# Nanobody variants at a helix and strand of barstar

A helical leucine lay at the centre of the site on barstar, the inhibitor of the ribonuclease barnase, and the starting nanobody surrounded it with framework and CDR3 side chains. The target came from Bacteroidales. All structures were computed, and every effect reported here reflects a model's assessment of the interface, not a measurement.

Target sequence: MKTGEFYFIDNISEIESENNLYVVKLNNNYTTEEELLNEYYLLLQLPLYFGFNWDALYDCLKDFHWIKQKDIIIYHERLPQLEKNDLRIYLEILHDTVIHWRKYEEHNFNVYFNLKDYSTAQQVIG

Starting nanobody: QVQLQESGGGLVQAGGSLRLSCTTSGLTYSLVNVSWFRQAPGEEREFVGAIEVETDRTDYADSVKGRFTISRDNAKNTFYLQMNSLKTEDTAVYYCAALAPDSGKKNVRRAYWGQGTQVTVSS

Predicted starting complex, target first:
């Protein structure tokens, strides 16, 4: 992919299981921003001050002070079925978060998608 | 396969109380968090409160603090939402949700959602 910041794999078994690894798997049937953000609250155990909007998600993803594991992985079995504009915003947040964590040593943050979604993800990002 | 089932919803007058239950089944590993959300017709689903299973720490949305309490009964694999001093604006479908290991992989976590139970508060 031209952005080059995401991993595309056949299945989650390609992600190695280690003690210092926090891996979450998103459900694939969401159609709204709200549904996805509610899932993120659960998956990443976001703090109570989470505001349930895109900016709040980005702020929390750049922080992670409440997660003890160094390596954090978000796995998408399928892309969320958001409207195209919301999906673009979501993928941009994830991309910027991956780049953010390259500058800091407290965590490694990586985003995985299913290979089945490579073409769709490429089309959305451009 | 992890499954969540809510029960205990119904019709209640403002000022009254209800206790919702969330029964969990199919657990291979311990739950991490259990949360309650609610959704009124035409509105976005909103956070109500949560319990961290290992510590029993609870947190609540400001709109329900002091009126709602989350508890659990480990012998029954059940979590409760005790709702007191109910208001008409508490009318919604209430959902429980859990963070738990994905089937067969300890270090992979995913969210599980129940189907919801209707609570209607009449004036």
């Amino acid at each position: 992919m031209k952005t080059g910041e995401f991993y595309f794999i056949d299945n989650i078994s390609e992600i190695e299981s280690e003690n210092n690894l926090y891996v979450v798997k998103l459900n694939n049937n969401y159609t709204t921003e709200e549904e996805l953000l509610n899932e993120y609250y659960l998956l990443l155990q976001l703090p109570l001050y989470f505001g349930f909007n895109w900016d709040a998600l980005y702020d929390c993803l750049k922080d992670f002070h409440w997660i003890k594991q160094k390596d954090i992985i978000i796995y998408h079995e399928r892309l969320p079925q958001l409207e195209k504009n919301d999906l673009r915003i979501y993928l941009e947040i994830l991309h910027d978060t991956v780049i953010h964590w390259r500058k800091y040593e407290e965590h490694n943050f990586n985003v995985y998608f299913n290979l089945k979604d490579y073409s769709t993800a490429q089309q959305v990002i451009g | 396969q992890v499954q969540l089932q809510e029960s205990g919803g119904g019709l209640v007058q403002a000022g009254g109380s209800l206790r919702l239950s969330c029964t969990t089944s199919g657990l291979t590993y311990s739950l991490v968090n259990v949360s309650w959300f609610r959704q009124a017709p035409g509105e976005e689903r909103e956070f109500v409160g949560a319990i961290e299973v290992e510590t029993d720490r609870t947190d609540y949305a400001d709109s329900v603090k002091g009126r709602f309490t989350i508890s659990r009964d480990n012998a029954k694999n059940t979590f409760y939402l005790q709702m007191n001093s109910l208001k008409t604006e508490d009318t919604a479908v209430y959902y429980c949700a859990a963070l738990a290991p994905d089937s067969g992989k300890k270090n992979v976590r995913r969210a599980y959602w129940g189907q919801g139970t209707q609570v209607t508060v009449s004036s």

Residues are numbered sequentially along each chain, not by an antibody scheme. The central leucine was target L42, contacted by binder F37, A97, L99, A111 and W113. Binder F47 rested against target Y41, L48 and F52, while the backbone of R109 in CDR3 paired with target strand residues V23 and K25. Each variant was made from, and compared with, the best design so far, called the template. All mutations were in the binder.

Variant 1. N to H at position 33 and N to D at position 107 gave a predicted loss. In CDR1, H33 lay against target Q45, which the asparagine had only grazed. In CDR3, D107 kept the hydrogen bond to target S17 and sat closer to it. These closer contacts did not explain the loss, and the starting design remained the template.

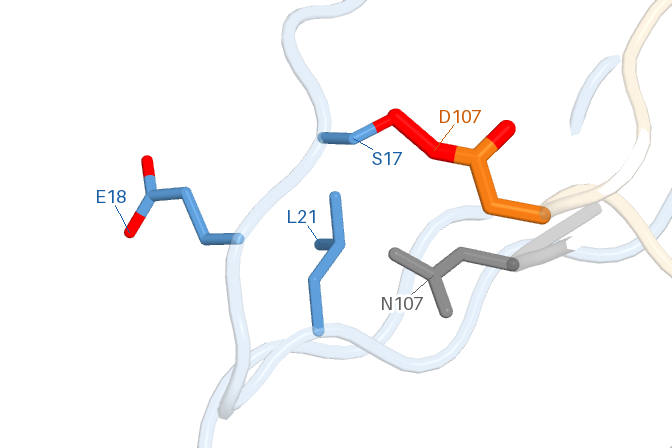
N to D at position 107 beside target S17, E18 and L21, with the old side chain gray, the new one orange and target residues blue. In every panel, a dashed line is a polar contact in that particular model; some don't hold up in repeat predictions, and the text doesn't count them.

Variant 2. S to F at position 35, R to W at 109, R to Y at 110 and A to H at 111 caused a large predicted loss. The model could not place the binder reliably. S35 and A111 had been small residues near target L42, so rings there may have crowded the helix, although no mutation was tested alone.

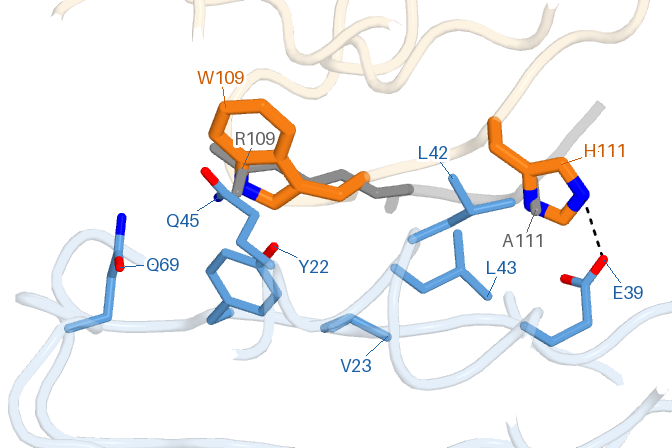
R to W at 109 and A to H at 111, with target Y22, V23, L42 and L43.

Variant 3. A large predicted loss followed N to T at position 107, V to G at 108, R to Y at 109 and R to H at 110. No dependable complex emerged. V108 had rested on target I12 and V23; glycine removed that nonpolar side chain and may have loosened the segment that paired with the strand.

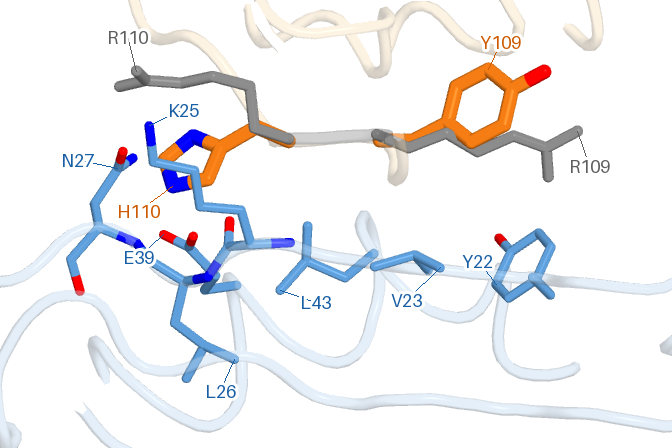
R to Y at 109 and R to H at 110, overlaid on the template's pose near target Y22, K25 and N27.

Variant 4. D to Y at position 102 with R to I at 109 produced a large predicted loss and left the binding mode uncertain. In the template, D102 had formed a salt bridge with target K25, and R109 a hydrogen bond with target Y22. The new side chains could reproduce neither interaction, a possible reason for the result.

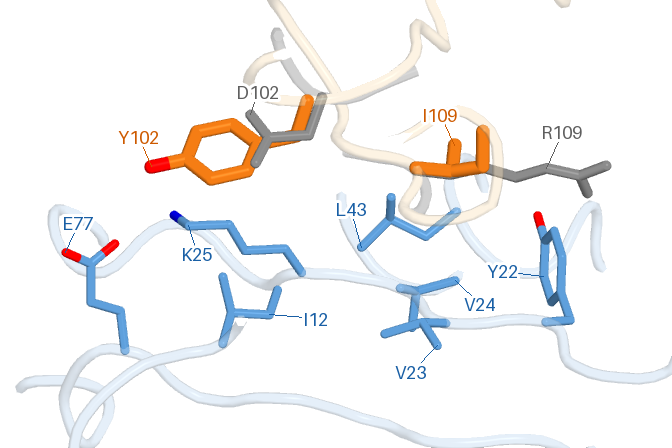
R to I at 109 and D to Y at 102, with target Y22, V23, V24 and K25.

Variant 5. For D to M at position 59 and R to W at 109, the predicted loss was large. W109 kept the backbone pairing and the contact with target Y22, but not the hydrogen bond to it. In CDR2, M59 gave up the aspartate's contact with target L48 and merely brushed Y41. Binder L99 also left target L42. A new backbone bond from binder N107 to target V23 apparently did not compensate.

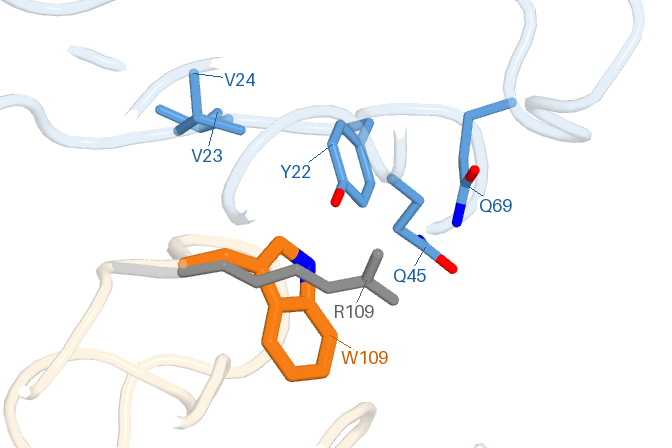
R to W at 109, with target Y22, V23 and V24.

Variant 6. N to Y at position 33, D to N at 102, R to F at 109 and A to L at 111 together brought a large predicted loss. The binder's placement was unreliable. Removing the charge that had paired with target K25, or adding bulk beside target Y22 and L42, could each have contributed.

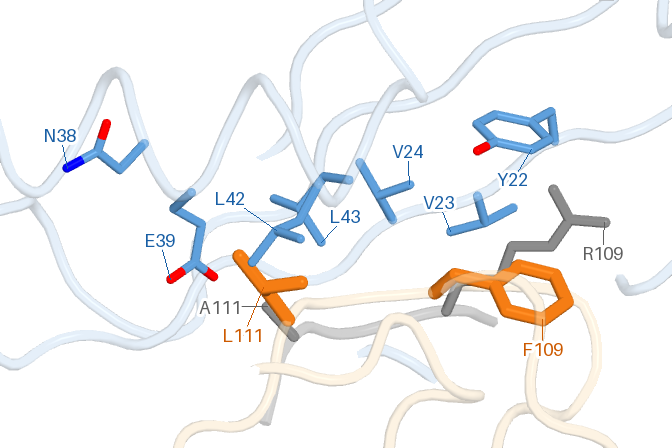
R to F at 109 and A to L at 111, superimposed on the template's pose near target Y22, L42 and L43.

Variant 7. V to I at position 108 and A to V at 111 led to a large predicted loss, with no trustworthy pose. V108 had touched target I12 and V23, while A111 had touched L42 and made a backbone hydrogen bond to N27. Both mutations were modest nonpolar enlargements, and those contacts offered no clear explanation.

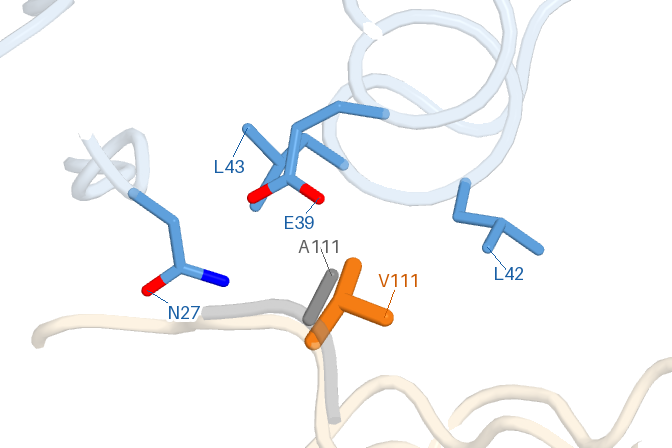
A to V at 111, with target N27, E39, L42 and L43.

Variant 8. P to Q at position 101, K to L at 106, R to Q at 110 and A to V at 111 yielded a large predicted gain. L106 reached target I12, where the lysine had made no lasting contact. Q110 stayed against target K25 without the arginine's like charge, and V111 extended across target E39, L42 and L43. Position 101 remained off the interface, while binder R109 added a contact with target V24.

The hydrogen bonds from positions 110 and 111 to target N27 disappeared, binder F47 left F52, and binder A97 and L99 drew back from L42. Added nonpolar contact and relief of repulsion plausibly outweighed these costs. V111 had also been in variant 7, so its effect appeared to depend on its neighbours. All four mutations entered the template.

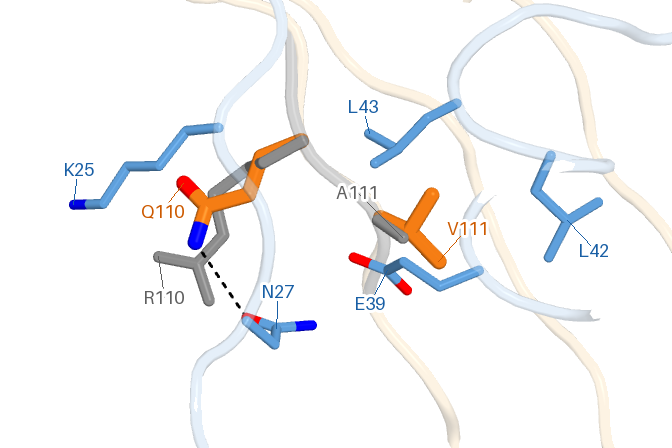
A to V at 111 and R to Q at 110, with target K25, N27, E39, L42 and L43.

Variant 9. A to V at position 97 and R to N at 109 made no appreciable predicted difference. Framework-adjacent V97 pressed against target L42, which the alanine had only skimmed. N109 retained the strand pairing and the contacts with target Y22 and V24, adding a hydrogen bond to the V23 backbone. Arginine thus seemed dispensable here, but neither mutation was carried forward.

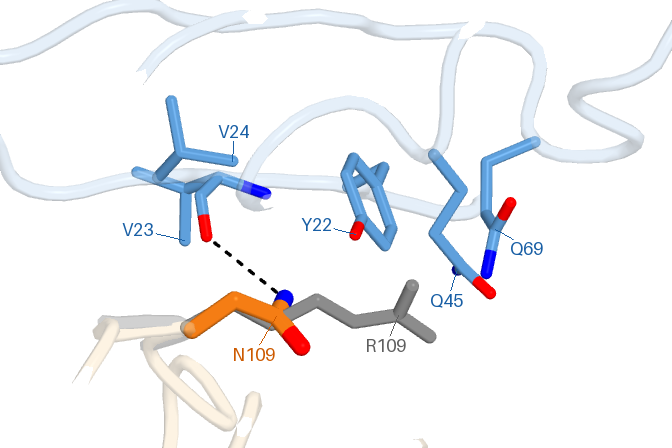
R to N at 109, with target Y22, V23 and V24.

Variant 10. L to Y at position 99 and R to F at 109 resulted in a large predicted loss. Y99 kept target L43 and formed a hydrogen bond with Y22, but left Q45. F109 preserved the backbone pairing while losing target V24. Binder N107 gained a backbone bond to target V23, yet binder L106 left I12. At target E34, binder R45 lost its backbone bond and binder E44 brought a like charge close. The two rings may have shifted the whole interface.

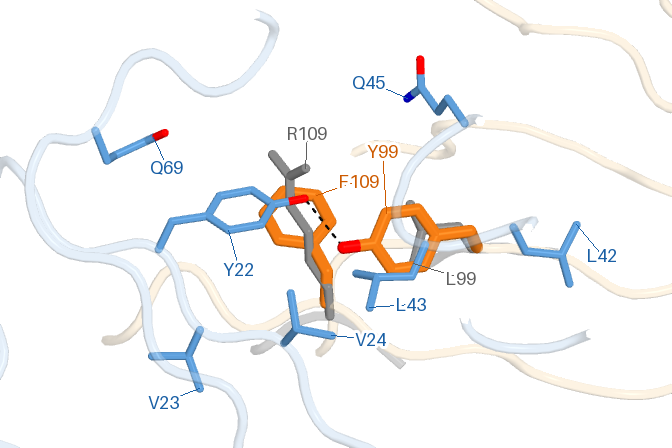
R to F at 109 and L to Y at 99, with target Y22, V24, L43 and Q45.

Variant 11. With D to G at position 59, K to I at 105, N to E at 107 and R to L at 109, the prediction was essentially unchanged. L109 reproduced the arginine's contacts, suggesting again that this position needed no charge. G59 lost target L48, whereas binder W113 gained a hydrogen bond to target E39. Positions 105 and 107 stayed peripheral, and the template was retained.

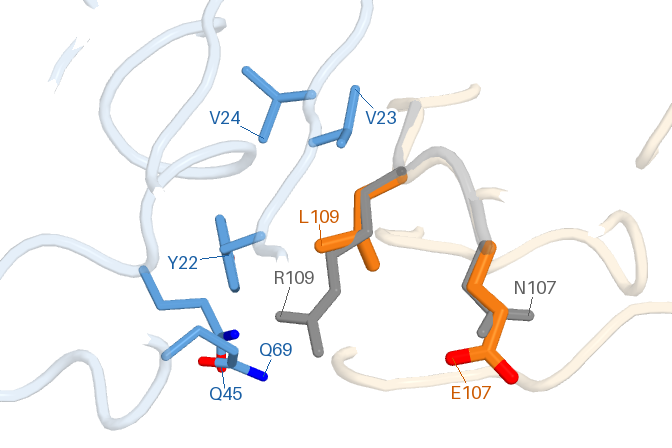
R to L at 109 and N to E at 107, with target Y22, V23 and V24.

Variant 12. A large predicted loss accompanied N to H at position 33, E to L at 52, Q to V at 110 and V to R at 111. No convincing pose was found. Leucine could not supply the hydrogen bond from binder E52 to target Q45. A long, charged arginine probably also fitted poorly where V111 had met target L42 and L43, despite the nearby acidic E39.

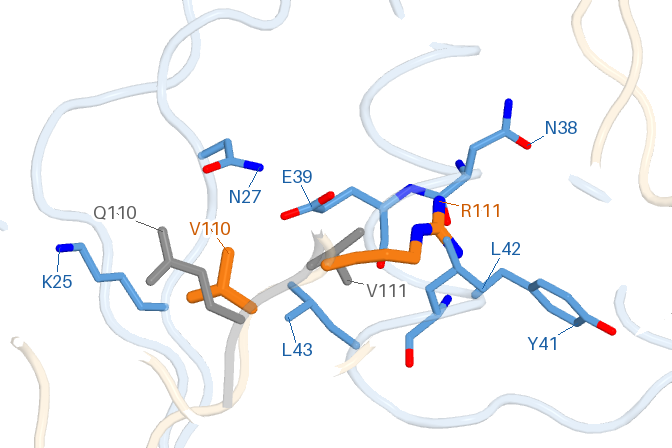
V to R at 111 and Q to V at 110, overlaid on the template's pose near target K25, E39, L42 and L43.

Variant 13. V to L at position 34, S to P at 103, L to R at 106 and N to G at 107 were together predicted to be neutral. R106 exchanged the leucine's contact with target I12 for contacts with S13 and L21, perhaps using its long aliphatic stem. The other positions had little or no contact before or after. None of the mutations was kept.

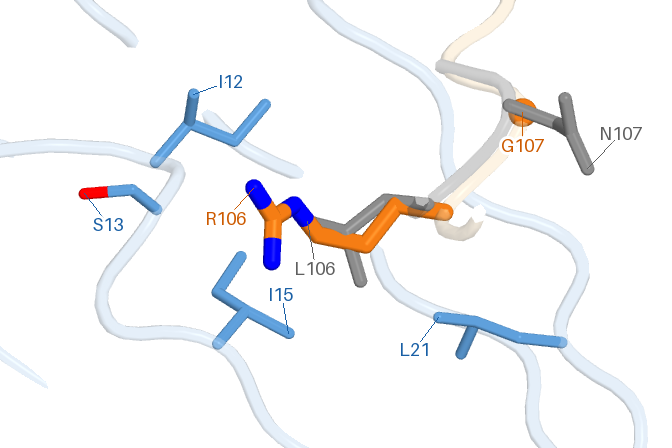
L to R at 106 and N to G at 107, with target I12, S13, I15 and L21.

Variant 14. N to T at position 33 and N to G at 107 gave a predicted gain. Like the asparagines they replaced, T33 only grazed target Q45 and G107 only grazed target V23, so direct contacts did not account for it. Glycine may have eased the loop's conformation, but it had brought no net gain among the mutations of variant 13. Both changes joined the template.

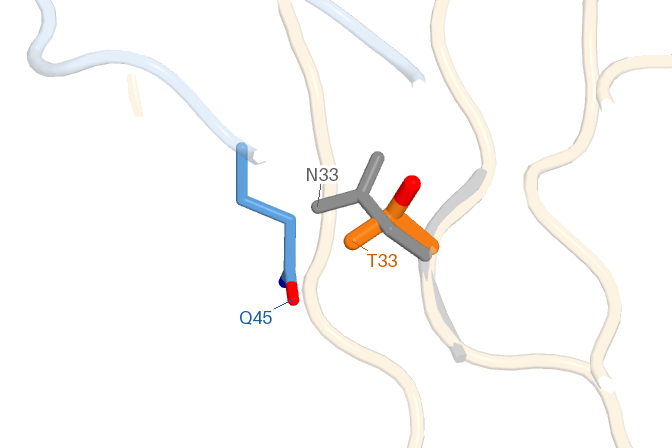
N to T at 33, with target Q45.

Variant 15. R to Q at position 109 and V to W at 111 incurred a large predicted loss, and the binder could not be positioned with confidence. Since asparagine and leucine had been tolerated at 109, the likelier cause was tryptophan overfilling the space that V111 had occupied against target E39, L42 and L43.

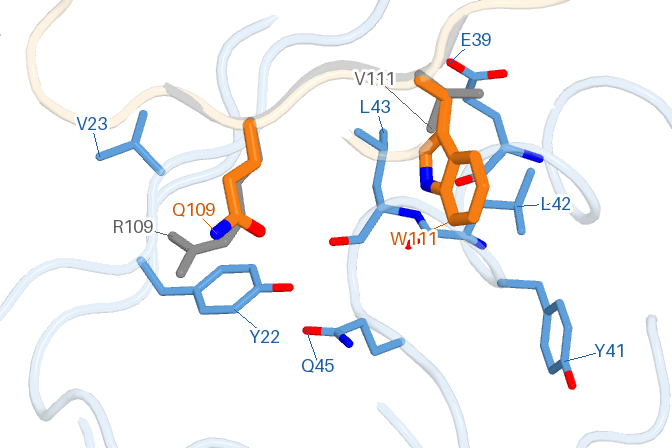
R to Q at 109 and V to W at 111, superimposed on the template's pose near target Y22, E39, L42 and L43.

Variant 16. S to R at position 35, D to Y at 59, L to F at 99 and L to D at 106 gave a large predicted loss, without a reliable complex. Aspartate was a poor chemical match for target I12 and I15, which L106 had covered. The other three mutations added bulk near target L42, L48 and L43, respectively, and could also have been responsible.

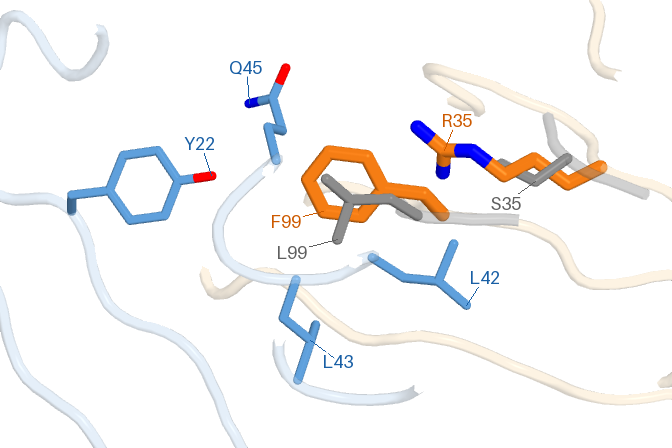
L to F at 99 and S to R at 35, with target Y22, L42, L43 and Q45.

Variant 17. L to F at position 106 and R to T at 109 produced a predicted loss. F106 kept target I15 and reached S13 and L21, but left I12. T109 maintained the backbone pairing and the Y22 contact while losing target V24. Binder L99 regained target L42. Because leaving I12 had been tolerated in variant 13, the missing V24 contact may have mattered more.

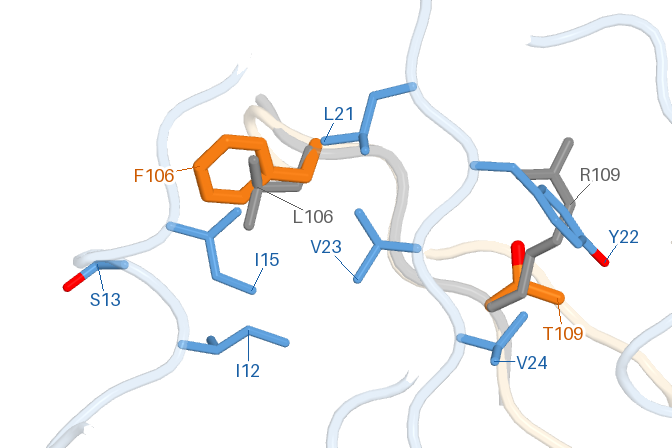
R to T at 109 and L to F at 106, with target I12, I15, Y22 and V24.

The best design overall was variant 14, which combined its two mutations with the four from variant 8. Its interface was modelled with confidence and represented a large predicted gain over the start.

Final nanobody: QVQLQESGGGLVQAGGSLRLSCTTSGLTYSLVTVSWFRQAPGEEREFVGAIEVETDRTDYADSVKGRFTISRDNAKNTFYLQMNSLKTEDTAVYYCAALAQDSGKLGVRQVYWGQGTQVTVSS

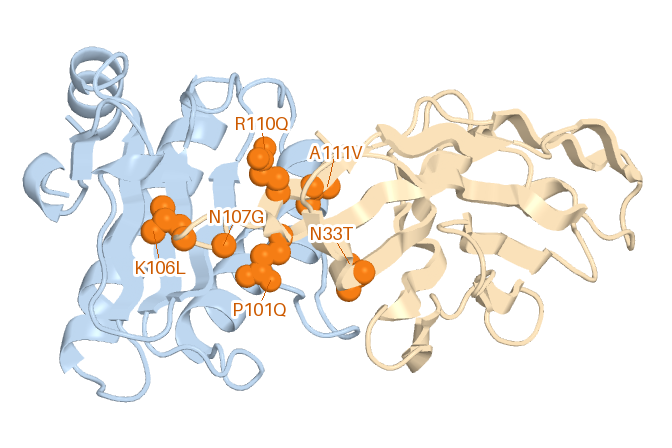
The final complex, with the target pale blue, the binder pale orange and the side chains that differ from the start as orange spheres.

The predictions favored a binder that covered the target's helix with nonpolar side chains while pairing with its strand. On the helical side, binder F37 and W113 covered L42, F47 met Y41 and L48, and L99 met L43 and Q45. A compact valine at 111 suited the surface around E39, L42 and L43 when accompanied by the other mutations of variant 8. Along the strand, binder position 109 supplied backbone bonds to V23 and K25, with arginine, asparagine or leucine able to contact both Y22 and V24. Neutral glutamine at 110 suited the positive K25, and aliphatic L106 and V108 covered the patch around I12, although arginine was tolerated at 106. Threonine at 33 and glycine at 107 were favored as a pair.

The predictions argued against aromatic residues at binder positions 99 and 109, anything larger than valine at 111, and bulky residues at 35. Each appeared only in variants with large predicted losses, though always alongside other mutations, so these cautions remain inferences.